User: What are the sequences?

Advisor: The target, a Sphingomonas peptidase S24/S26A/S26B/S26C domain-containing protein: MDDRQIIKAAWDAGRVTREQLAEALGVSVPSIGRLLREERQLKARERDAAFALIGVTKDIPEARRIPIIGLIAAGSWADAVQEPLGHTWTIKGGKNAFALRIDGDSMDRIALPGTSVVIDPDDRALLDGKQYAVMNELGEATFKTFRTDPARFEPASNNPRHKTITIGEDGFSIIGRAVEAVTDL

The starting nanobody: QVQLQESGGGLVQAGGSLRLSCAASGSISSFLSMGWYRQAPGKEREFVATIFDGGSTSYADSVKGRFTISRDNAKNTVYLQMNSLKPEDTAVYYCAVRPGGGWWPRKGPAYWGQGTQVTVSS

User: Where is the site?

Advisor: It spans target loops around Arg124–Asp128, Thr148–Ala151 and Ile167–Phe172, plus nearby strands. The binder's Phe52 packs against target Leu126, Phe146, Ala151 and Ile167, while binder Trp103 and Trp104 meet Phe172. Numbering is sequential, not an antibody scheme; here, residues above 122 are the target's and the rest are the binder's.

All structures and outcomes are computed predictions, not measurements. Each candidate is compared with the baseline, the best design so far.

User: What does Arg106Phe do?

Advisor: It comes out behind in the prediction. Arg106, in CDR3, forms salt bridges with target Glu137 and Asp170 and hydrogen-bonds to Glu169. Phenylalanine cannot pair with those charges, which may explain why the candidate has no reliable pose.

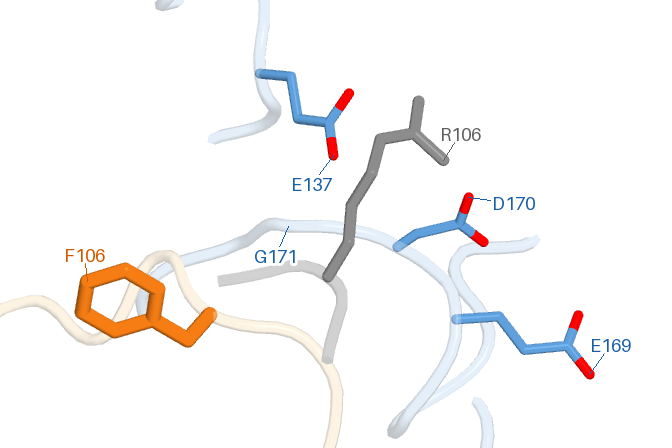
Arg106Phe overlaid on the baseline's pose near Glu137, Glu169 and Asp170, with the old side chain gray, the new orange and target residues blue. In every panel, a dashed line is a polar contact in that particular model; the text follows the consensus of the predictions, so the two can differ.

User: And Leu32Phe?

Advisor: The prediction is essentially unchanged. Either side chain at this CDR1 position rests against target Ile174, so the ring seems to add little. Leucine stays.

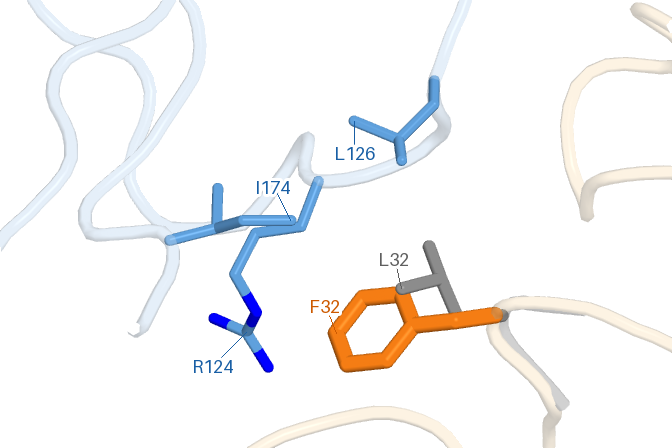
Leu32Phe near target Leu126 and Ile174.

User: What about Ser56Met?

Advisor: That is a predicted loss. Ser56, in CDR2, hydrogen-bonds to the backbone of target Asp128. Methionine lacks the hydroxyl and is longer, perhaps too long, and the binder's placement becomes uncertain.

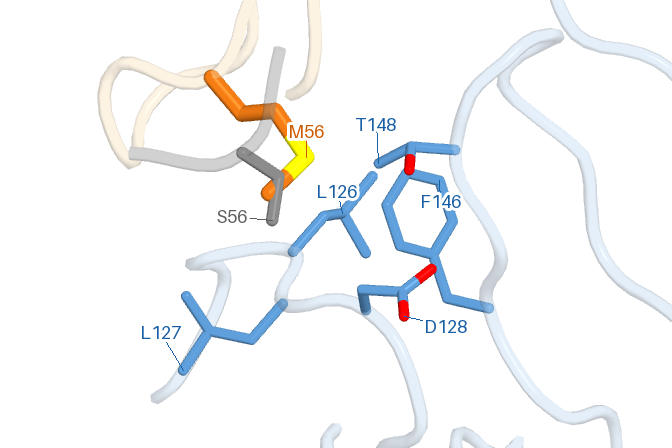
Ser56Met near target Asp128 and Thr148.

User: How do Asp53Asn and Gly108Ala fare together?

Advisor: They give a large predicted gain and become the baseline. Asp53 only packs against target Ala125; Asn53 also hydrogen-bonds to the backbone of Arg124 and Leu126, plausibly because an amide can donate where a carboxylate cannot. Gly108 grazes Gly168, while Ala108 has no lasting contact.

Elsewhere, Trp104 leaves Ile167, Arg106 loses its backbone-to-backbone bond with Glu169, and Leu32 now meets Leu126 and Phe172. Asn53 is the likelier contributor, but neither edit is tested alone.

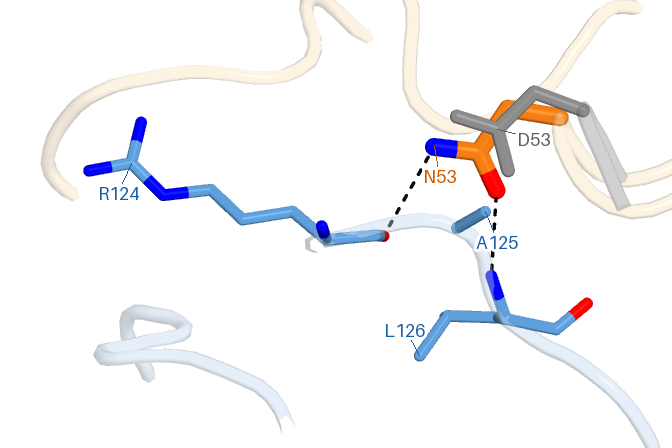
Asp53Asn beside target Arg124, Ala125 and Leu126.

User: What happens with Asn53Gln?

Advisor: It is far inferior by the score, without a dependable pose. Glutamine keeps the amide but adds a carbon, suggesting that the bonds to Arg124 and Leu126 need asparagine's shorter reach.

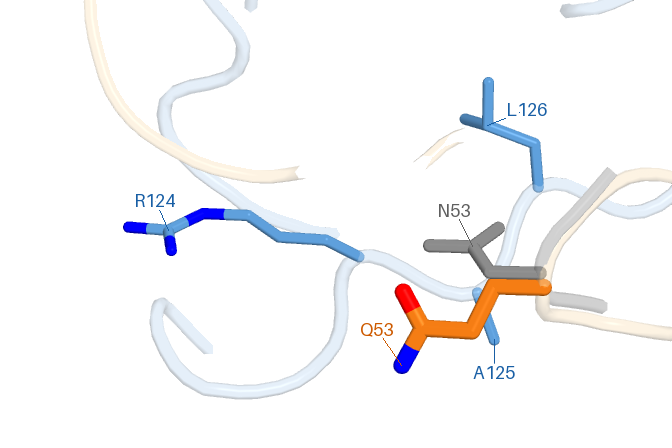
Asn53Gln beside target Arg124, Ala125 and Leu126.

User: And Gly54Glu with Ser56Asn?

Advisor: The pair is predicted to destabilize the complex greatly, leaving its arrangement unclear. Gly54 skims target Ala125–Leu127, where glutamate may not fit, but the serine bonded to Asp128 also changes, so either could be responsible.

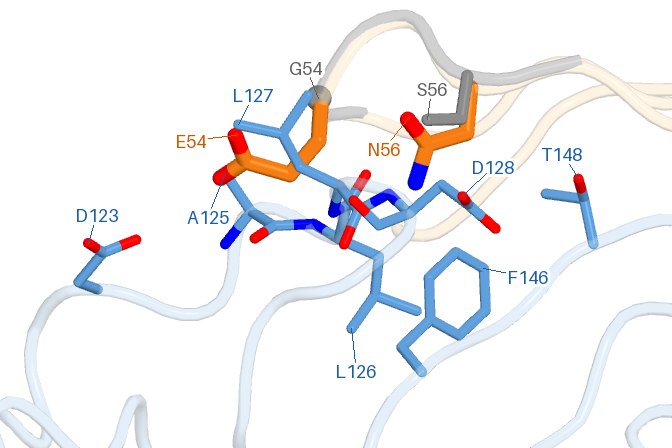
Gly54Glu and Ser56Asn overlaid on the baseline's pose near target Ala125–Asp128.

User: What about Leu32Tyr with Asn53Pro?

Advisor: This candidate comes out far behind in the prediction and cannot be placed reliably. Proline removes the amide that bonds to the target backbone, while tyrosine brings a polar ring to leucine's contact with Leu126 and Phe172. Both could hurt.

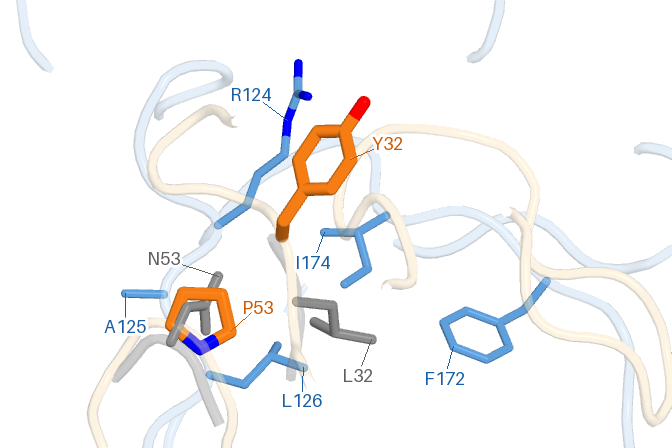
Leu32Tyr and Asn53Pro near target Arg124, Leu126 and Phe172.

User: How about Leu32Ser with Ser56Thr?

Advisor: A large predicted loss follows, with no trustworthy pose. Serine gives up leucine's hydrophobic bulk against Leu126 and Phe172. Threonine keeps a hydroxyl, but its methyl might crowd the approach to Asp128. Their effects cannot be separated.

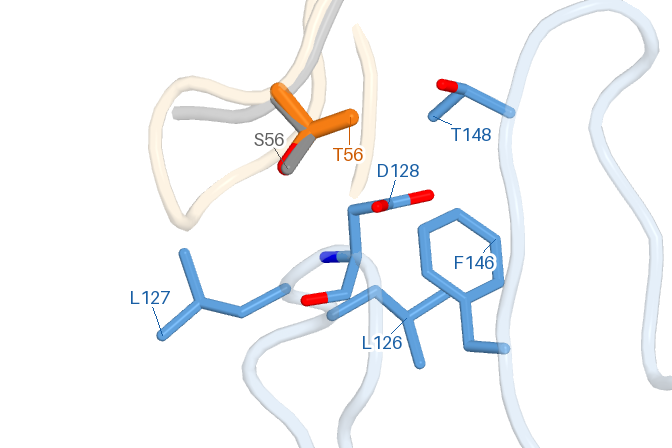
Ser56Thr overlaid on the baseline's pose near target Asp128 and Thr148.

User: What do Gly54Ile and Ser58Phe do?

Advisor: By the score they are far inferior, and the pose is unresolved. Ser58, in CDR2, hydrogen-bonds to both the side chain and backbone of target Asp149. Phenylalanine has no hydroxyl for that, and isoleucine may crowd the loop around Leu126.

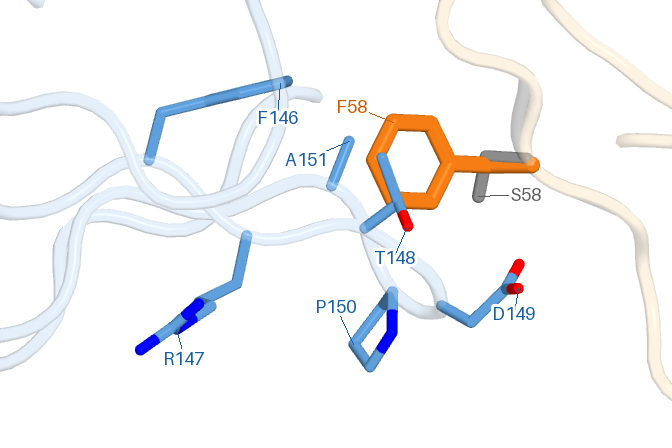
Ser58Phe overlaid on the baseline's pose near target Thr148, Asp149 and Pro150.

User: And Gly55Arg with Ser58Gln?

Advisor: They are predicted to destabilize the complex severely, with no settled placement. Gly55 lightly brushes Leu126 and Leu127, perhaps leaving no room for arginine. Glutamine is polar, but may overshoot serine's bonds to Asp149.

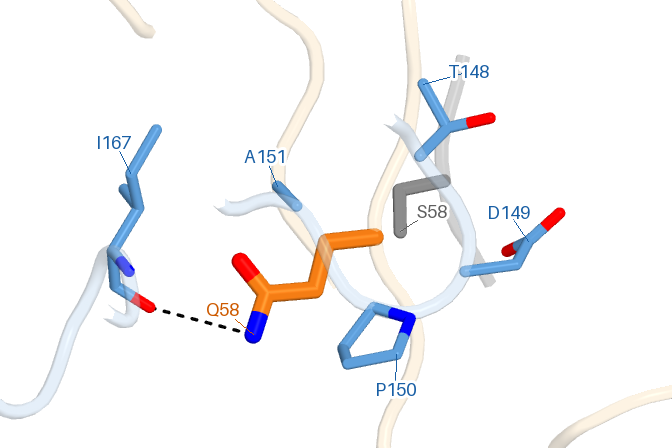
Ser58Gln near target Thr148, Asp149 and Pro150.

User: What about Leu32Pro with Gly102Thr?

Advisor: In the prediction they come out far behind, and the pose is uncertain. Proline could disturb CDR1 and its packing on Leu126 and Phe172. Threonine could constrain CDR3 where Gly102 grazes Phe172 and Ser173.

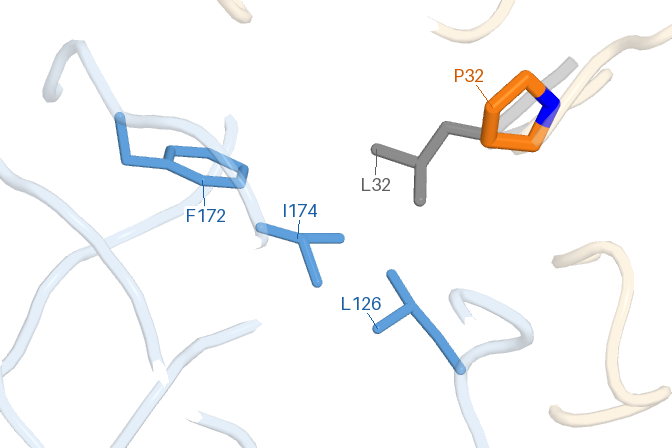
Leu32Pro near target Leu126, Phe172 and Ile174.

User: How do Ser56Gly and Gly101Thr fare?

Advisor: The predicted loss is large, with no credible pose. Glycine removes the hydroxyl facing Asp128, while threonine adds a branched side chain where Gly101 skims Arg124. Either might account for it.

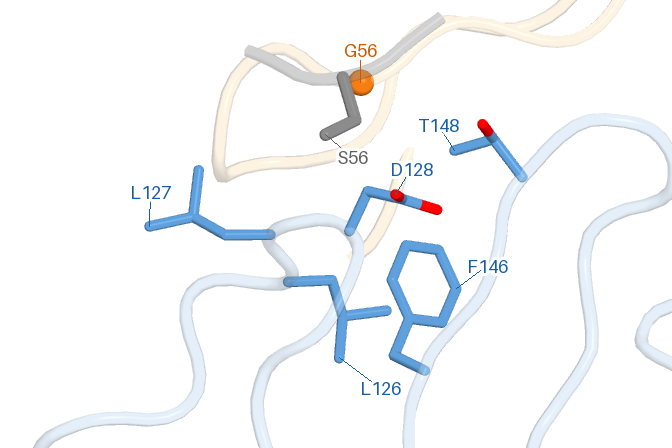
Ser56Gly near target Asp128 and Thr148.

User: And Gly54Ile with Lys107Tyr?

Advisor: This pair is far inferior by the score and has no clear placement. Lys107 only brushes Gly168 and Glu169, though its charge may suit that acidic loop. Ile54 recurs in a poor candidate, hinting at crowding beside Leu126 without proving it.

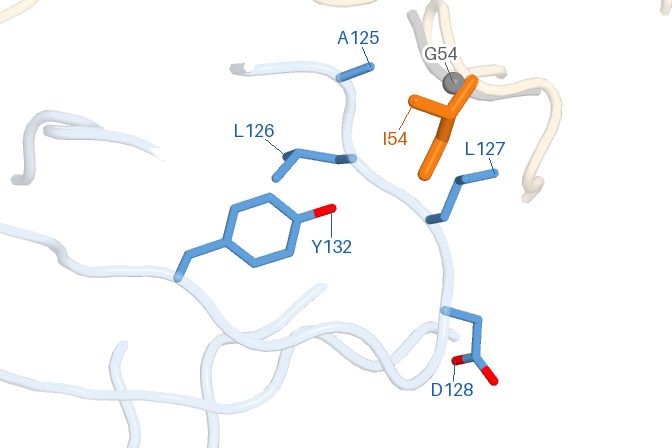
Gly54Ile overlaid on the baseline's pose near target Ala125, Leu126 and Leu127.

User: What does Gly100Leu do?

Advisor: It is predicted to stabilize the complex and joins the baseline. Gly100, in CDR3, hardly reaches target Arg124, whereas leucine packs against it. Arginine's long stem offers a nonpolar surface, which probably suits leucine.

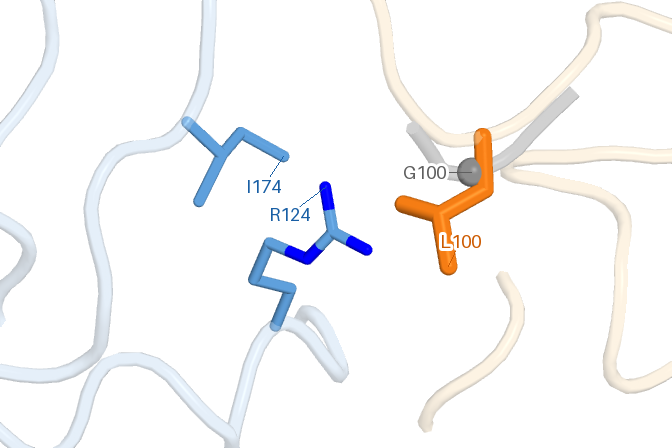
Gly100Leu near target Arg124 and Ile174.

User: What about Ser56Asn alone?

Advisor: It comes out far behind in the prediction. Asparagine keeps the bond to Asp128's backbone and adds packing against Asp128 and Thr148. However, Ser58 loses its bond to Asp149's backbone, and framework Lys64 loses a salt bridge with Asp149. The larger residue apparently gains local contact at its neighbors' expense.

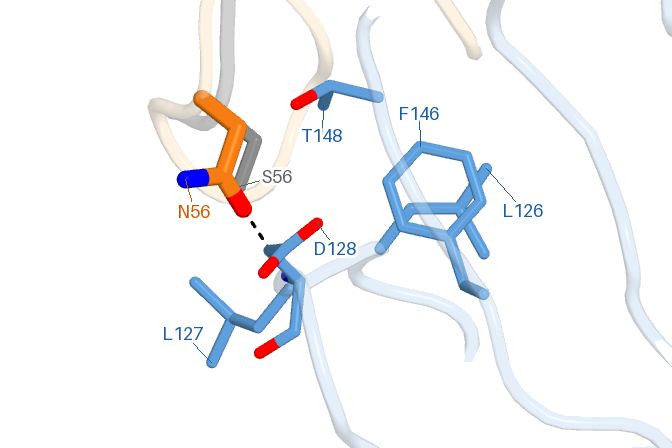
Ser56Asn near target Asp128 and Thr148.

User: And Arg98Leu with Pro99Lys?

Advisor: They are superior by the score, and both enter the baseline. Arg98 grazes target Gly168, but Pro99 and both new CDR3 residues make no persistent contact, and Leu32 loses its packing on Phe172. The contacts do not explain this predicted gain.

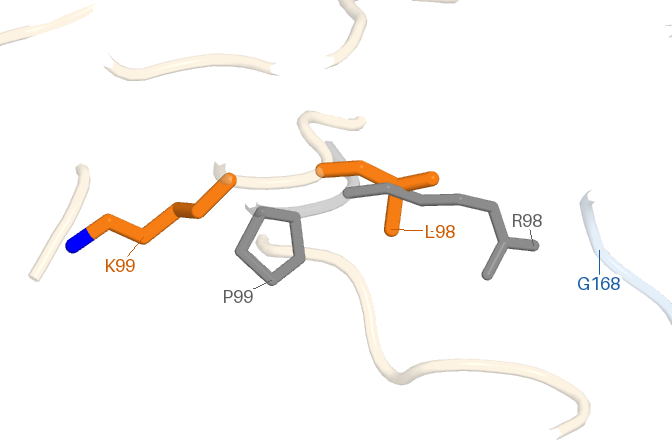
Arg98Leu and Pro99Lys with target Gly168.

User: How about Asn53Gln with Arg106Thr?

Advisor: That brings a large predicted loss and no reliable pose. Gln53 already fares poorly alone, and threonine cannot replace arginine's salt bridges to Glu137 and Asp170, so two polar anchors are probably disturbed.

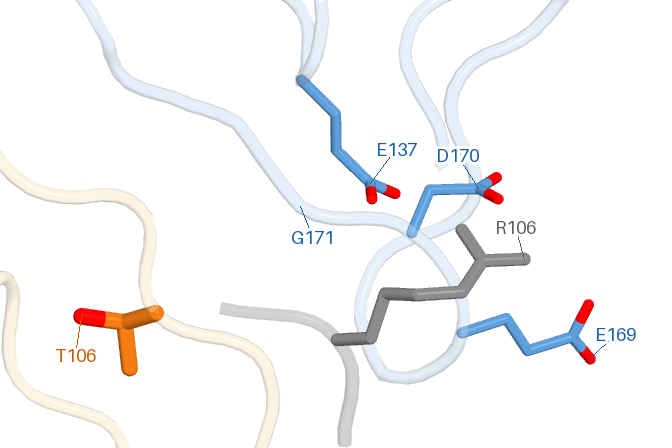
Arg106Thr overlaid on the baseline's pose near target Glu137 and Asp170.

User: What do Gly54Phe and Ser56Val do?

Advisor: They are predicted to destabilize the complex greatly, leaving the pose in doubt. In this baseline, Gly54 forms a backbone-to-backbone hydrogen bond with Leu126, which a bulky ring might disrupt. Valine lacks serine's hydroxyl for Asp128.

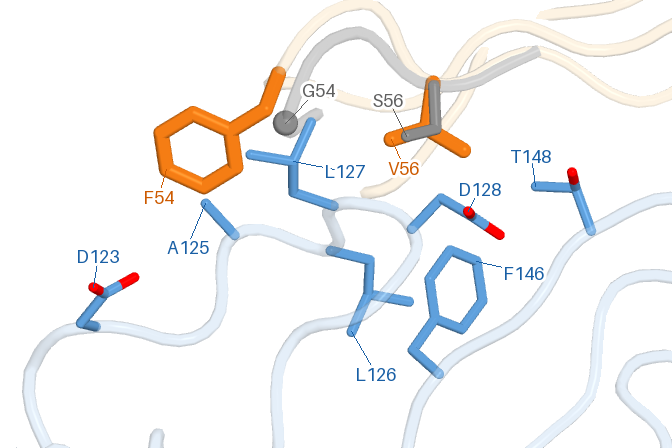
Gly54Phe and Ser56Val overlaid on the baseline's pose near target Leu126 and Asp128.

User: Which design is best overall?

Advisor: The one carrying Asp53Asn, Arg98Leu, Pro99Lys, Gly100Leu and Gly108Ala. It comes out far ahead of the start in the prediction, with a confidently modelled interface.

Its sequence: QVQLQESGGGLVQAGGSLRLSCAASGSISSFLSMGWYRQAPGKEREFVATIFNGGSTSYADSVKGRFTISRDNAKNTVYLQMNSLKPEDTAVYYCAVLKLGGWWPRKAPAYWGQGTQVTVSS

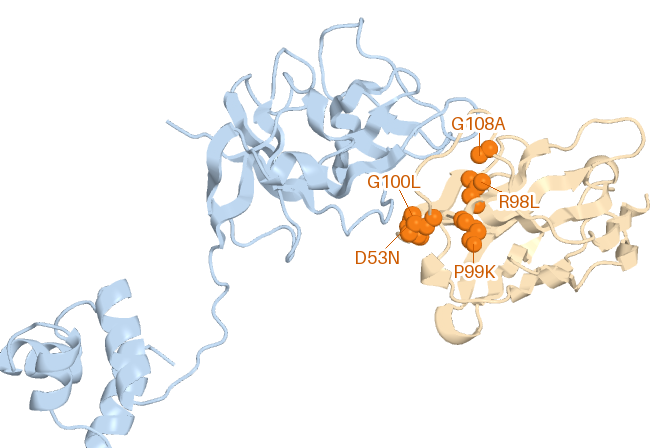
The final complex, with the target pale blue, the binder pale orange and side chains that differ from the start as orange spheres.

User: What does this target want from a binder?

Advisor: The predictions favor a CDR2 of short polar residues around an aromatic anchor. Asn53 and Gly54 bond to the target's Arg124–Leu126 backbone, Ser56 to Asp128, and Ser58 to Asp149. The backbones of Thr57 and Tyr59 bond to Thr148 and Asp149 respectively, and Lys64 pairs with Asp149's charge. Phe52 and CDR1's Leu32 supply hydrophobic packing on Leu126.

In CDR3, they favor leucine at 100 against Arg124 and a positive Arg106 between Glu137 and Asp170. Trp103 and Trp104 cover Phe172 and Ser173, though neither they nor Phe52 are varied.

They disfavor lengthening Asn53, enlarging Ser56 and removing Arg106's charge. Replacing Ser58 or the glycines at 54, 55, 101 and 102 also looks risky, although that evidence comes only from paired edits.